A helical surface that sets leucine and valine side chains beside aspartate and glutamate poses a two-part problem: a binder must cover the nonpolar groups without stranding the charges next to them. Such a site, on the hemoprotein beta-component of gammaproteobacterial NADPH sulfite reductase, was the target of an antibody Fv. All structures were models, and every verdict on binding came from calculation rather than experiment.

Target sequence: MWQSHVAEVGLVGKAPDRYNLHLGGNKEGTRVPKMYKENISSAQILEELDLLVEQWSQDRKADEAFGDFVIRAGVVPEVLVSKRDFHA

Starting Fv: VH: EVQLVESGGGLVQPGGSLRLSCAASGFTFDNYYMHWVRQAPGKGLEWVAATLASIGVSTYADSVKGRFTISADTSKNTAYLQMNSLRAEDTAVYYCARLDFFSDNRRFYWGQGTLVTVSS VL: DIQMTQSPSSLSASVGDRVTITCRASQSISSRLAWYQQKPGKAPKLLIYSASTLESGVPSRFSGSRSGTDFTLTISSLQPEDFATYYCQQSRLRLTFGQGTKVEIK

Computed backbone of the complex, before any changes:
Amino acid sequence: MWQSHVAEVGLVGKAPDRYNLHLGGNKEGTRVPKMYKENISSAQILEELDLLVEQWSQDRKADEAFGDFVIRAGVVPEVLVSKRDFHA
Amino acid sequence: EVQLVESGGGLVQPGGSLRLSCAASGFTFDNYYMHWVRQAPGKGLEWVAATLASIGVSTYADSVKGRFTISADTSKNTAYLQMNSLRAEDTAVYYCARLDFFSDNRRFYWGQGTLVTVSS
Amino acid sequence: DIQMTQSPSSLSASVGDRVTITCRASQSISSRLAWYQQKPGKAPKLLIYSASTLESGVPSRFSGSRSGTDFTLTISSLQPEDFATYYCQQSRLRLTFGQGTKVEIK
Repeated sequence: MWQSHVAEVGLVGKAPDRYNLHLGGNKEGTRVPKMYKENISSAQILEELDLLVEQWSQDRKADEAFGDFVIRAGVVPEVLVSKRDFHA
Repeated sequence: EVQLVESGGGLVQPGGSLRLSCAASGFTFDNYYMHWVRQAPGKGLEWVAATLASIGVSTYADSVKGRFTISADTSKNTAYLQMNSLRAEDTAVYYCARLDFFSDNRRFYWGQGTLVTVSS
Repeated sequence: DIQMTQSPSSLSASVGDRVTITCRASQSISSRLAWYQQKPGKAPKLLIYSASTLESGVPSRFSGSRSGTDFTLTISSLQPEDFATYYCQQSRLRLTFGQGTKVEIK
């Protein structure tokens, strides 16, 4: 149930102004974002993202993309590329 | 060159409505965090609302929740602030501002402002 | 929300004076603090970002520093064009501003 996302961030609509927020994708789209919070409003999404982007800006390693940061910081677990998962 | 041009300000009676526009040039809205900030005459700066246009989510200051709606039209590179149920305390110069959402550069680009006067 | 307590609310100084303006954050904001100059009828102009980084084109007499949650803007030798109101702004969470410091030149 994918409605819209930036490649690093995805939303899944649940009800009017209710979404599941997914994080940890990459700009290339080869790593699928993982659900981070469920059934939250647009305002709550923006507040969560604002906080996380501030933490990323504060704590990022050189050249670390936002999607990579949220995995490294333990905000969401690493989402494996599905092709690799199936071959293992 | 990044430019932001606000328009739509004017004189309006209490209880009225007004829609502000912020036309952007020199960049496209992809992943930009657009803000409205206001300044009442002789007062300091007060954040009003923000939107991340690419995913269509917004947040608001408590003083304007339920009355104001921020939005963006990425095809027109324009952000909007719909202001309803206006009160005298909403009188201010309204600035739009831009922040690159996925940047560690917390540098804001500001427009010139548009005056909203709420008076009988 | 993070409260920004800015002091003083106003000051008067002579050309050539050293001027110091402070902001205190109610909780840690790391170095996510900016300083702005605003002249009457104009939009705020960025002076300092990341607590101490001078914006391109801003005179070197402006500097910023941080000690914990205390932040300082310094003008080492006040010039006539520095008559303005100065604001601090934190950007760690929802944006908040200090109440401003009006600098009057005598």

Residues were numbered sequentially along each chain, not by an antibody scheme. Each mutant was built from and compared with the template, the best design up to that point.

The first replacement was heavy-chain D104P in CDR-H3, where the aspartate lay against target S57 and formed a salt bridge with R60. This mutant was predicted to bind about as strongly as the template, which was retained. Proline kept the S57 contact without the salt bridge, suggesting that the ion pair contributed little net energy.

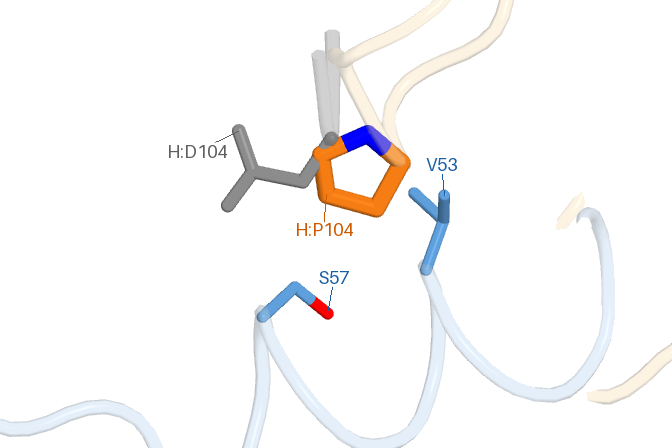
Heavy-chain D104P near target V53 and S57, with the old binder laid onto the new pose; old side chains are gray, new ones orange and target residues blue. These views use one predicted model apiece and draw its polar contacts as dashes; the discussion ignores those that don't recur across predictions.

Heavy-chain I55N and S58I were combined in CDR-H2. I55 had grazed target S4, H5, V6, L11, I45 and L49, and S58 had grazed S42, A43 and L46. With both replacements, the modelled binder appeared to bind far less tightly. It could not be placed reliably on the target. A polar amide in largely nonpolar surroundings, added bulk at position 58, or both could have been responsible.

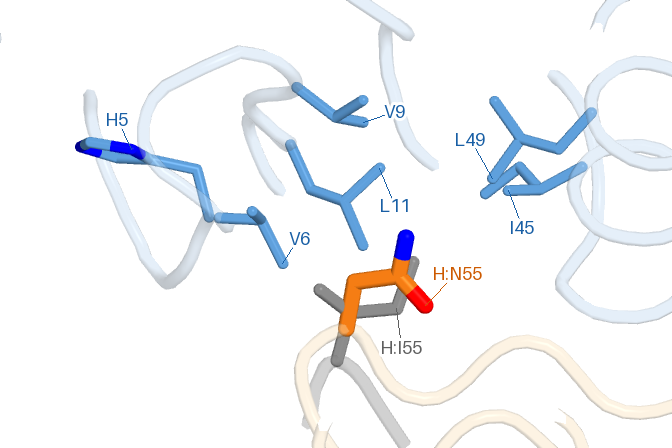
Heavy-chain I55N, laid onto the template's pose, with target V6, V9, L11, I45 and L49.

Heavy-chain S54V replaced a CDR-H2 serine in marginal contact with target V6. The computed effect on binding was negligible, and the template stood. Valine found no lasting contact, so its added hydrophobicity probably went unused.

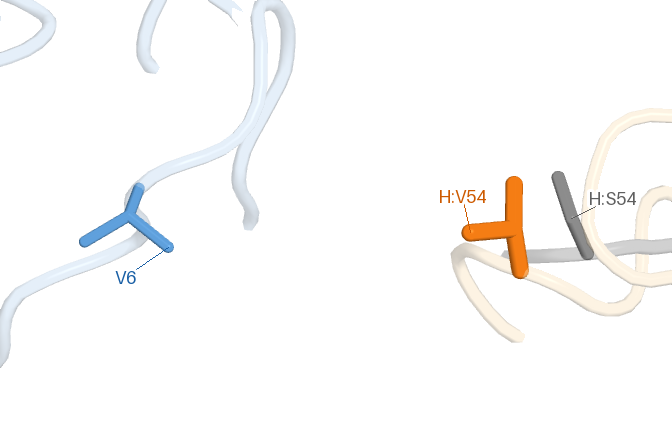
Heavy-chain S54V beside target V6.

Heavy-chain S58P was paired with light-chain L93K in CDR-L3. The serine had brushed target S42, A43 and L46, and the leucine had brushed D50. Predicted binding was much weaker than the template's. No dependable pose emerged, despite the opportunity for lysine to meet an acid. Proline may have distorted CDR-H2, but the two effects could not be separated.

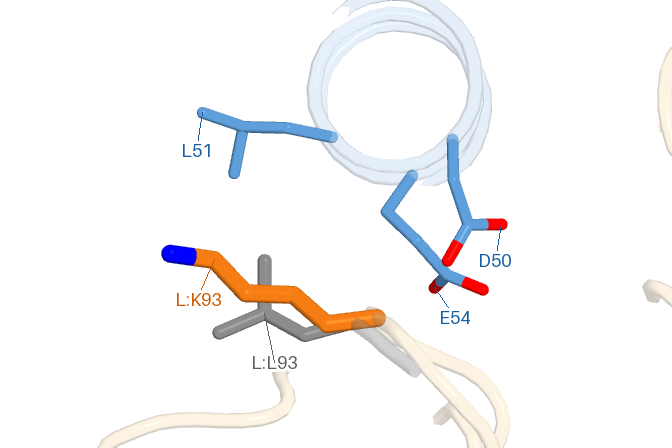
Light-chain L93K, laid onto the template's pose, with target D50, L51 and E54.

Heavy-chain I55L exchanged the isoleucine that loosely touched target S4, H5, V6, L11, I45 and L49 for its isomer. The mutant was expected to bind more tightly and became the template. Leucine settled against target V6, V9 and L11. Moving the branch one carbon farther from the backbone probably improved the fit to this nonpolar patch.

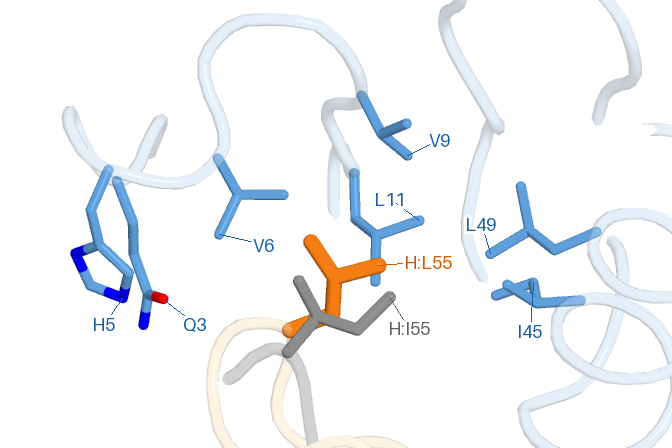
Heavy-chain I55L among target V6, V9, L11, I45 and L49.

The next mutant carried heavy-chain V57W and light-chain R32K. V57, in CDR-H2, had rested on target S42 and L46, while R32, in CDR-L1, lay along E54 and hydrogen-bonded to S57. The pair amounted to a large loss in predicted binding. The complex could not be modelled with confidence. Tryptophan may have been too large for the valine's place, although losing the arginine's hydrogen bond could also have mattered.

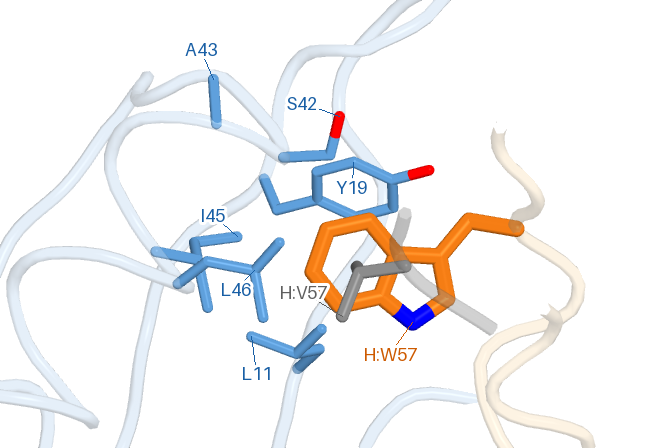
Heavy-chain V57W with target L11, S42, I45 and L46.

Heavy-chain L99H and R106F both fell in CDR-H3. L99 had no persistent target contact, and R106 formed a salt bridge with target D50. This mutant was computed to bind more strongly, and both replacements were carried forward. H99 also stayed clear of the target, whereas F106 lay across V53, E54 and S57. Light-chain R32 gained a salt bridge with D50 and lost its hydrogen bond to S57, while light-chain R92 lost its bridge to D50. Covering the helix with an aromatic ring while another cation served the acid was a plausible benefit, though an indirect effect of H99 was not excluded.

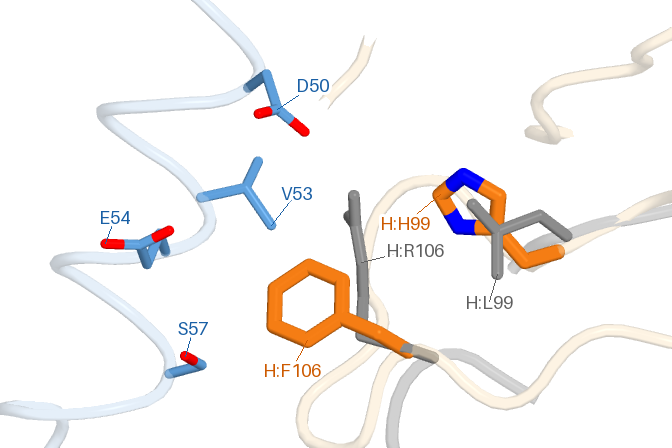
Heavy-chain R106F and L99H, with target D50, V53, E54 and S57.

Heavy-chain Y33L, in CDR-H1, accompanied light-chain R92K, in CDR-L3. The tyrosine had packed against target L46, and the arginine was paired with E54. With these replacements the model indicated tighter binding, and the mutant became the template. K92 kept the E54 salt bridge, and L33 only just reached L46. Heavy-chain F101 gained contact with target D50, and F102 gained V53 while leaving V6. CDR-H3 may have seated better on the helix, but neither replacement could be credited alone.

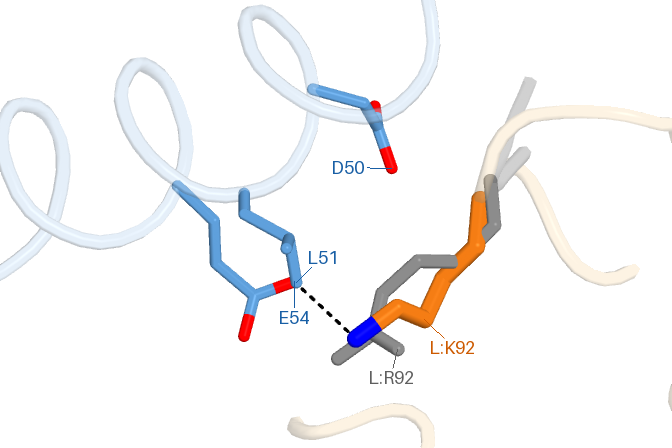
Light-chain R92K near target D50, L51 and E54.

Heavy-chain S58P was next combined with heavy-chain F102I. S58 skimmed target S42, A43 and L46, while F102, in CDR-H3, lay against V53, W56 and F66. The calculated result was a severe loss of binding. P58 retained the serine's light contacts, but I102 reached only F66, and heavy-chain F101 lost V53. Poorer filling of the aromatic patch was a likely factor, although proline at 58 had now appeared in two strongly disfavored mutants.

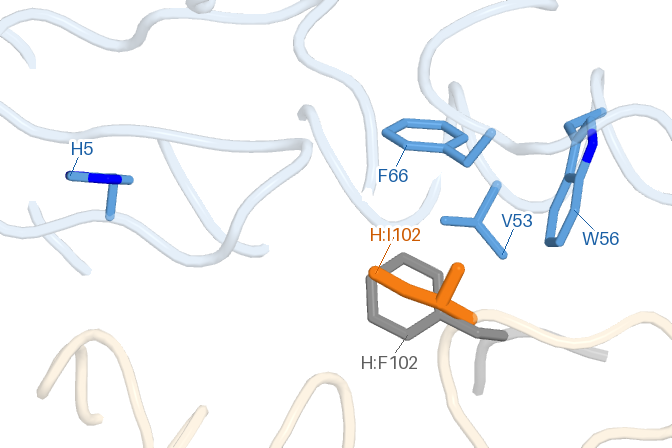
Heavy-chain F102I with target V53, W56 and F66.

Heavy-chain F106T and light-chain K92R replaced the ring covering target V53, E54 and S57 and the lysine paired with E54. The mutant was predicted to bind more weakly than the template. T106 made no sustained contact, while R92 bridged both D50 and E54. The salt bridge from heavy-chain D104 to target R60 and the backbone hydrogen bond from light-chain L93 to D50 also disappeared. The added ion pairing apparently did not make up for these losses and that of the ring.

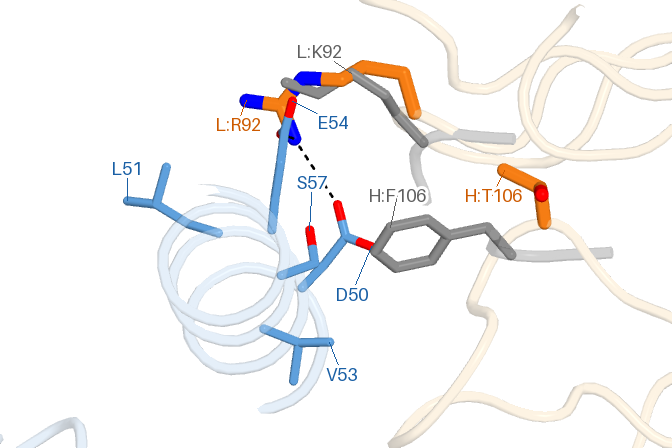
Light-chain K92R and heavy-chain F106T, with target D50, V53, E54 and S57.

Heavy-chain T59W, in CDR-H2, was also tested with light-chain K92R. The threonine had contacted target A43 and L46, and the lysine had bridged to E54. Modelled binding appeared about as tight as before, leaving the template in place. W59 lay against S42 and L46 and hydrogen-bonded to the S42 backbone, while R92 bridged to D50 and rested on E54. However, heavy-chain L52 lost L46, and V57 exchanged I45 and L46 for L11, so gains and losses may have cancelled.

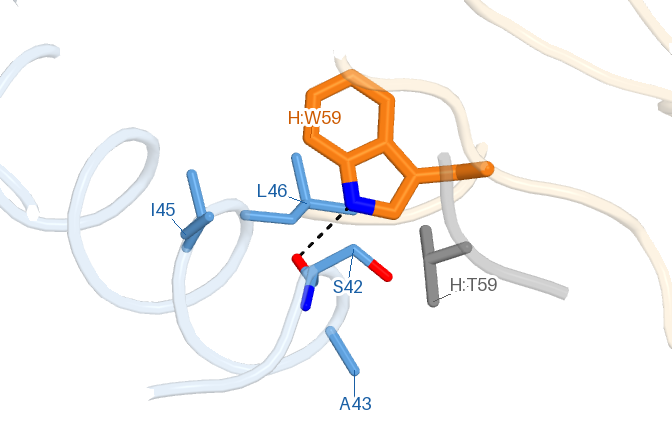
Heavy-chain T59W with target S42, A43, I45 and L46.

Heavy-chain S58K was joined by light-chain R32H. S58 lightly touched target S42, A43 and L46, and R32 formed salt bridges with D50 and E54. Together they were a major loss for predicted binding. K58 added no contact, and H32 touched E54 but formed neither bridge, although light-chain K92 picked up D50. A shorter, mostly neutral histidine was probably a poor substitute between these acids, though lysine at 58 may have shared the blame.

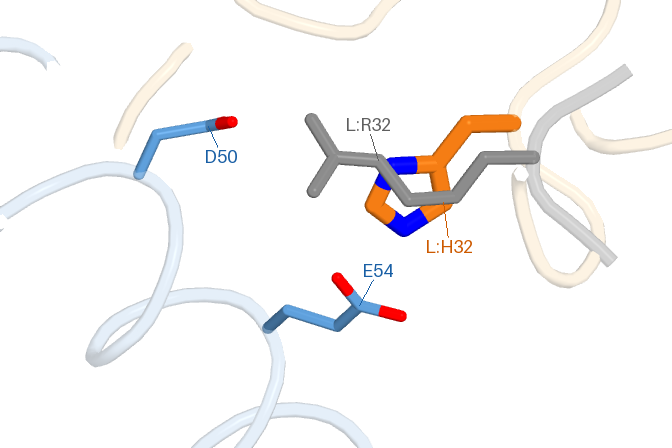
Light-chain R32H beside target D50 and E54.

Heavy-chain T59W was then evaluated alone, again replacing the threonine against target A43 and L46. Computed binding was weaker than the template's. Tryptophan made the same contacts with S42 and L46 as before, and heavy-chain L52 and V57 again lost their hold on that helix. The indole probably displaced useful neighbors. Comparison with the earlier double mutant suggested that light-chain K92R had offset this cost.

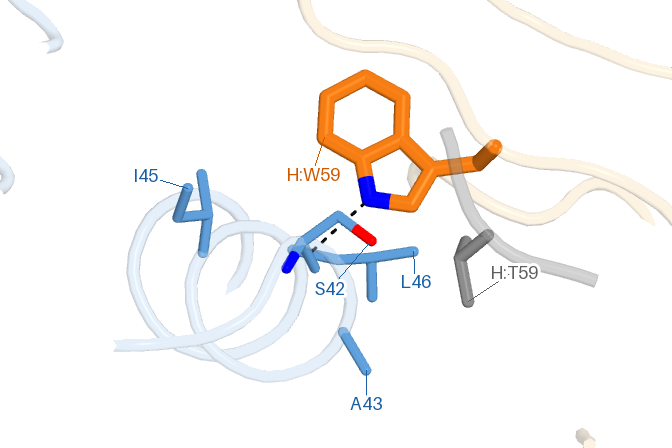
Heavy-chain T59W near target S42, A43, I45 and L46.

Heavy-chain S58A and light-chain S30Y replaced two serines in faint contact, the former with target S42, A43 and L46 and the latter, in CDR-L1, with E54 and Q58. Predicted binding appeared essentially unchanged, and neither was kept. A58 preserved the serine's contacts, consistent with a preference for small residues there. Y30 lay more firmly against E54 and Q58, without evident benefit.

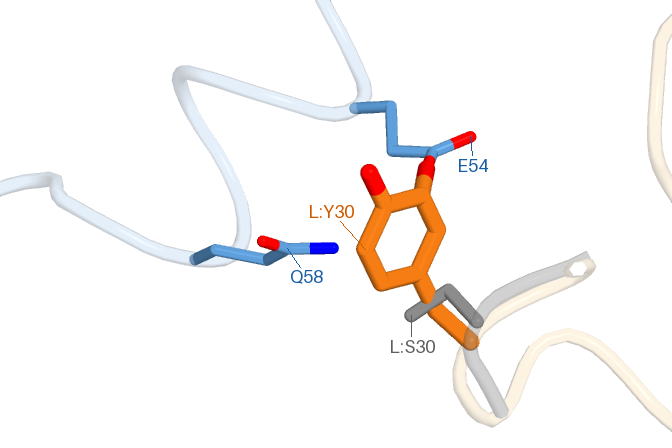
Light-chain S30Y with target E54 and Q58.

Heavy-chain S54T altered a serine that had no regular target contact in this template. The replacement was neutral in the binding calculation and was not adopted. Threonine merely skirted target Q3 and V6, while heavy-chain L55 regained V6. As with valine, position 54 seemed too peripheral to matter much.

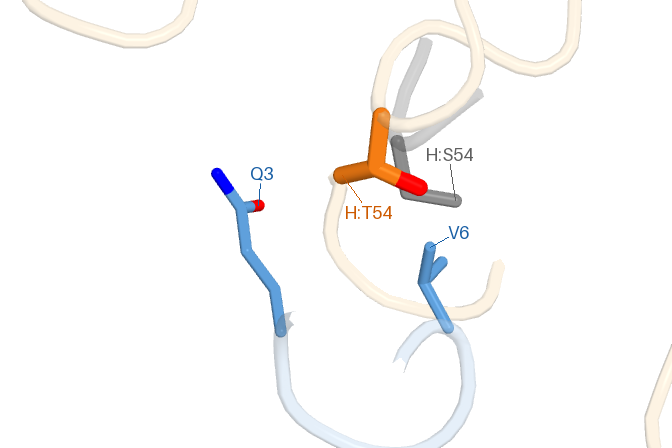
Heavy-chain S54T near target Q3 and V6.

Heavy-chain V57T and D104P replaced the valine against target S42, I45 and L46 and the aspartate paired with R60. The mutant was expected to bind about as strongly as the template, which was retained. T57 kept the valine's contacts, probably because the two are similar in shape, and heavy-chain S58 gained a backbone hydrogen bond to S42. P104 lay against W56, S57 and R60, again suggesting that the salt bridge was dispensable.

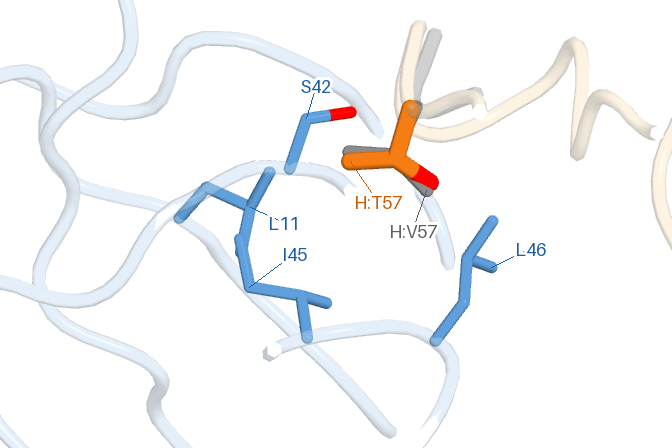
Heavy-chain V57T with target L11, S42, I45 and L46.

Heavy-chain N31F replaced a CDR-H1 asparagine that rested on target H5. With phenylalanine, modelled binding appeared about equally tight, and the template stood. The ring made no stable contact, implying that the H5 interaction had been of little value.

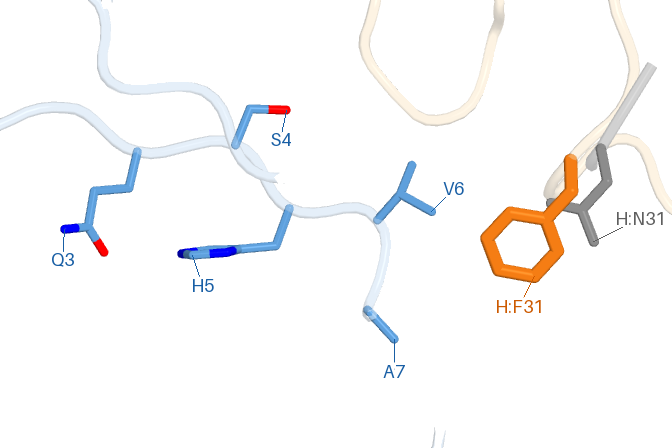
Heavy-chain N31F near target S4, H5 and V6.

The best design therefore carried heavy-chain Y33L, I55L, L99H and R106F with light-chain R92K. It was predicted to bind far more strongly than the starting Fv, through a confidently modelled interface.

Final Fv: VH: EVQLVESGGGLVQPGGSLRLSCAASGFTFDNYLMHWVRQAPGKGLEWVAATLASLGVSTYADSVKGRFTISADTSKNTAYLQMNSLRAEDTAVYYCARHDFFSDNFRFYWGQGTLVTVSS VL: DIQMTQSPSSLSASVGDRVTITCRASQSISSRLAWYQQKPGKAPKLLIYSASTLESGVPSRFSGSRSGTDFTLTISSLQPEDFATYYCQQSKLRLTFGQGTKVEIK

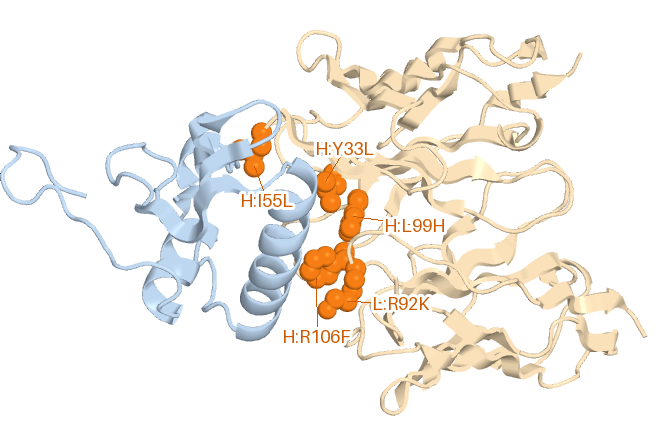
The final complex, with the target in pale blue, the binder in pale orange and side chains differing from the start as orange spheres.

Overall, the predictions favored well-fitted nonpolar side chains on the heavy chain and cations on the light chain. In CDR-H2, they favored leucine at 55 against target V9 and L11, with L52, a valine-sized residue at 57 and T59 around target L46. In CDR-H3, the aromatic rings of F101, F102 and F106 covered the surface formed by target L49, V53, W56, S57 and F66. Target D50 and E54 were matched by light-chain R32 and lysine or arginine at 92, with light-chain L93 resting on L46, E47 and D50 and hydrogen-bonding through the backbone to D50. Heavy-chain positions 31, 54 and 104 tolerated the alternatives tried.

The predictions disfavored tryptophan at heavy-chain 59 on its own. On the less certain evidence of paired replacements, they also argued against asparagine at heavy-chain 55, tryptophan at 57, proline or a large side chain at 58, removal of the rings at 102 and 106, lysine at light-chain 93, and replacement of light-chain R32.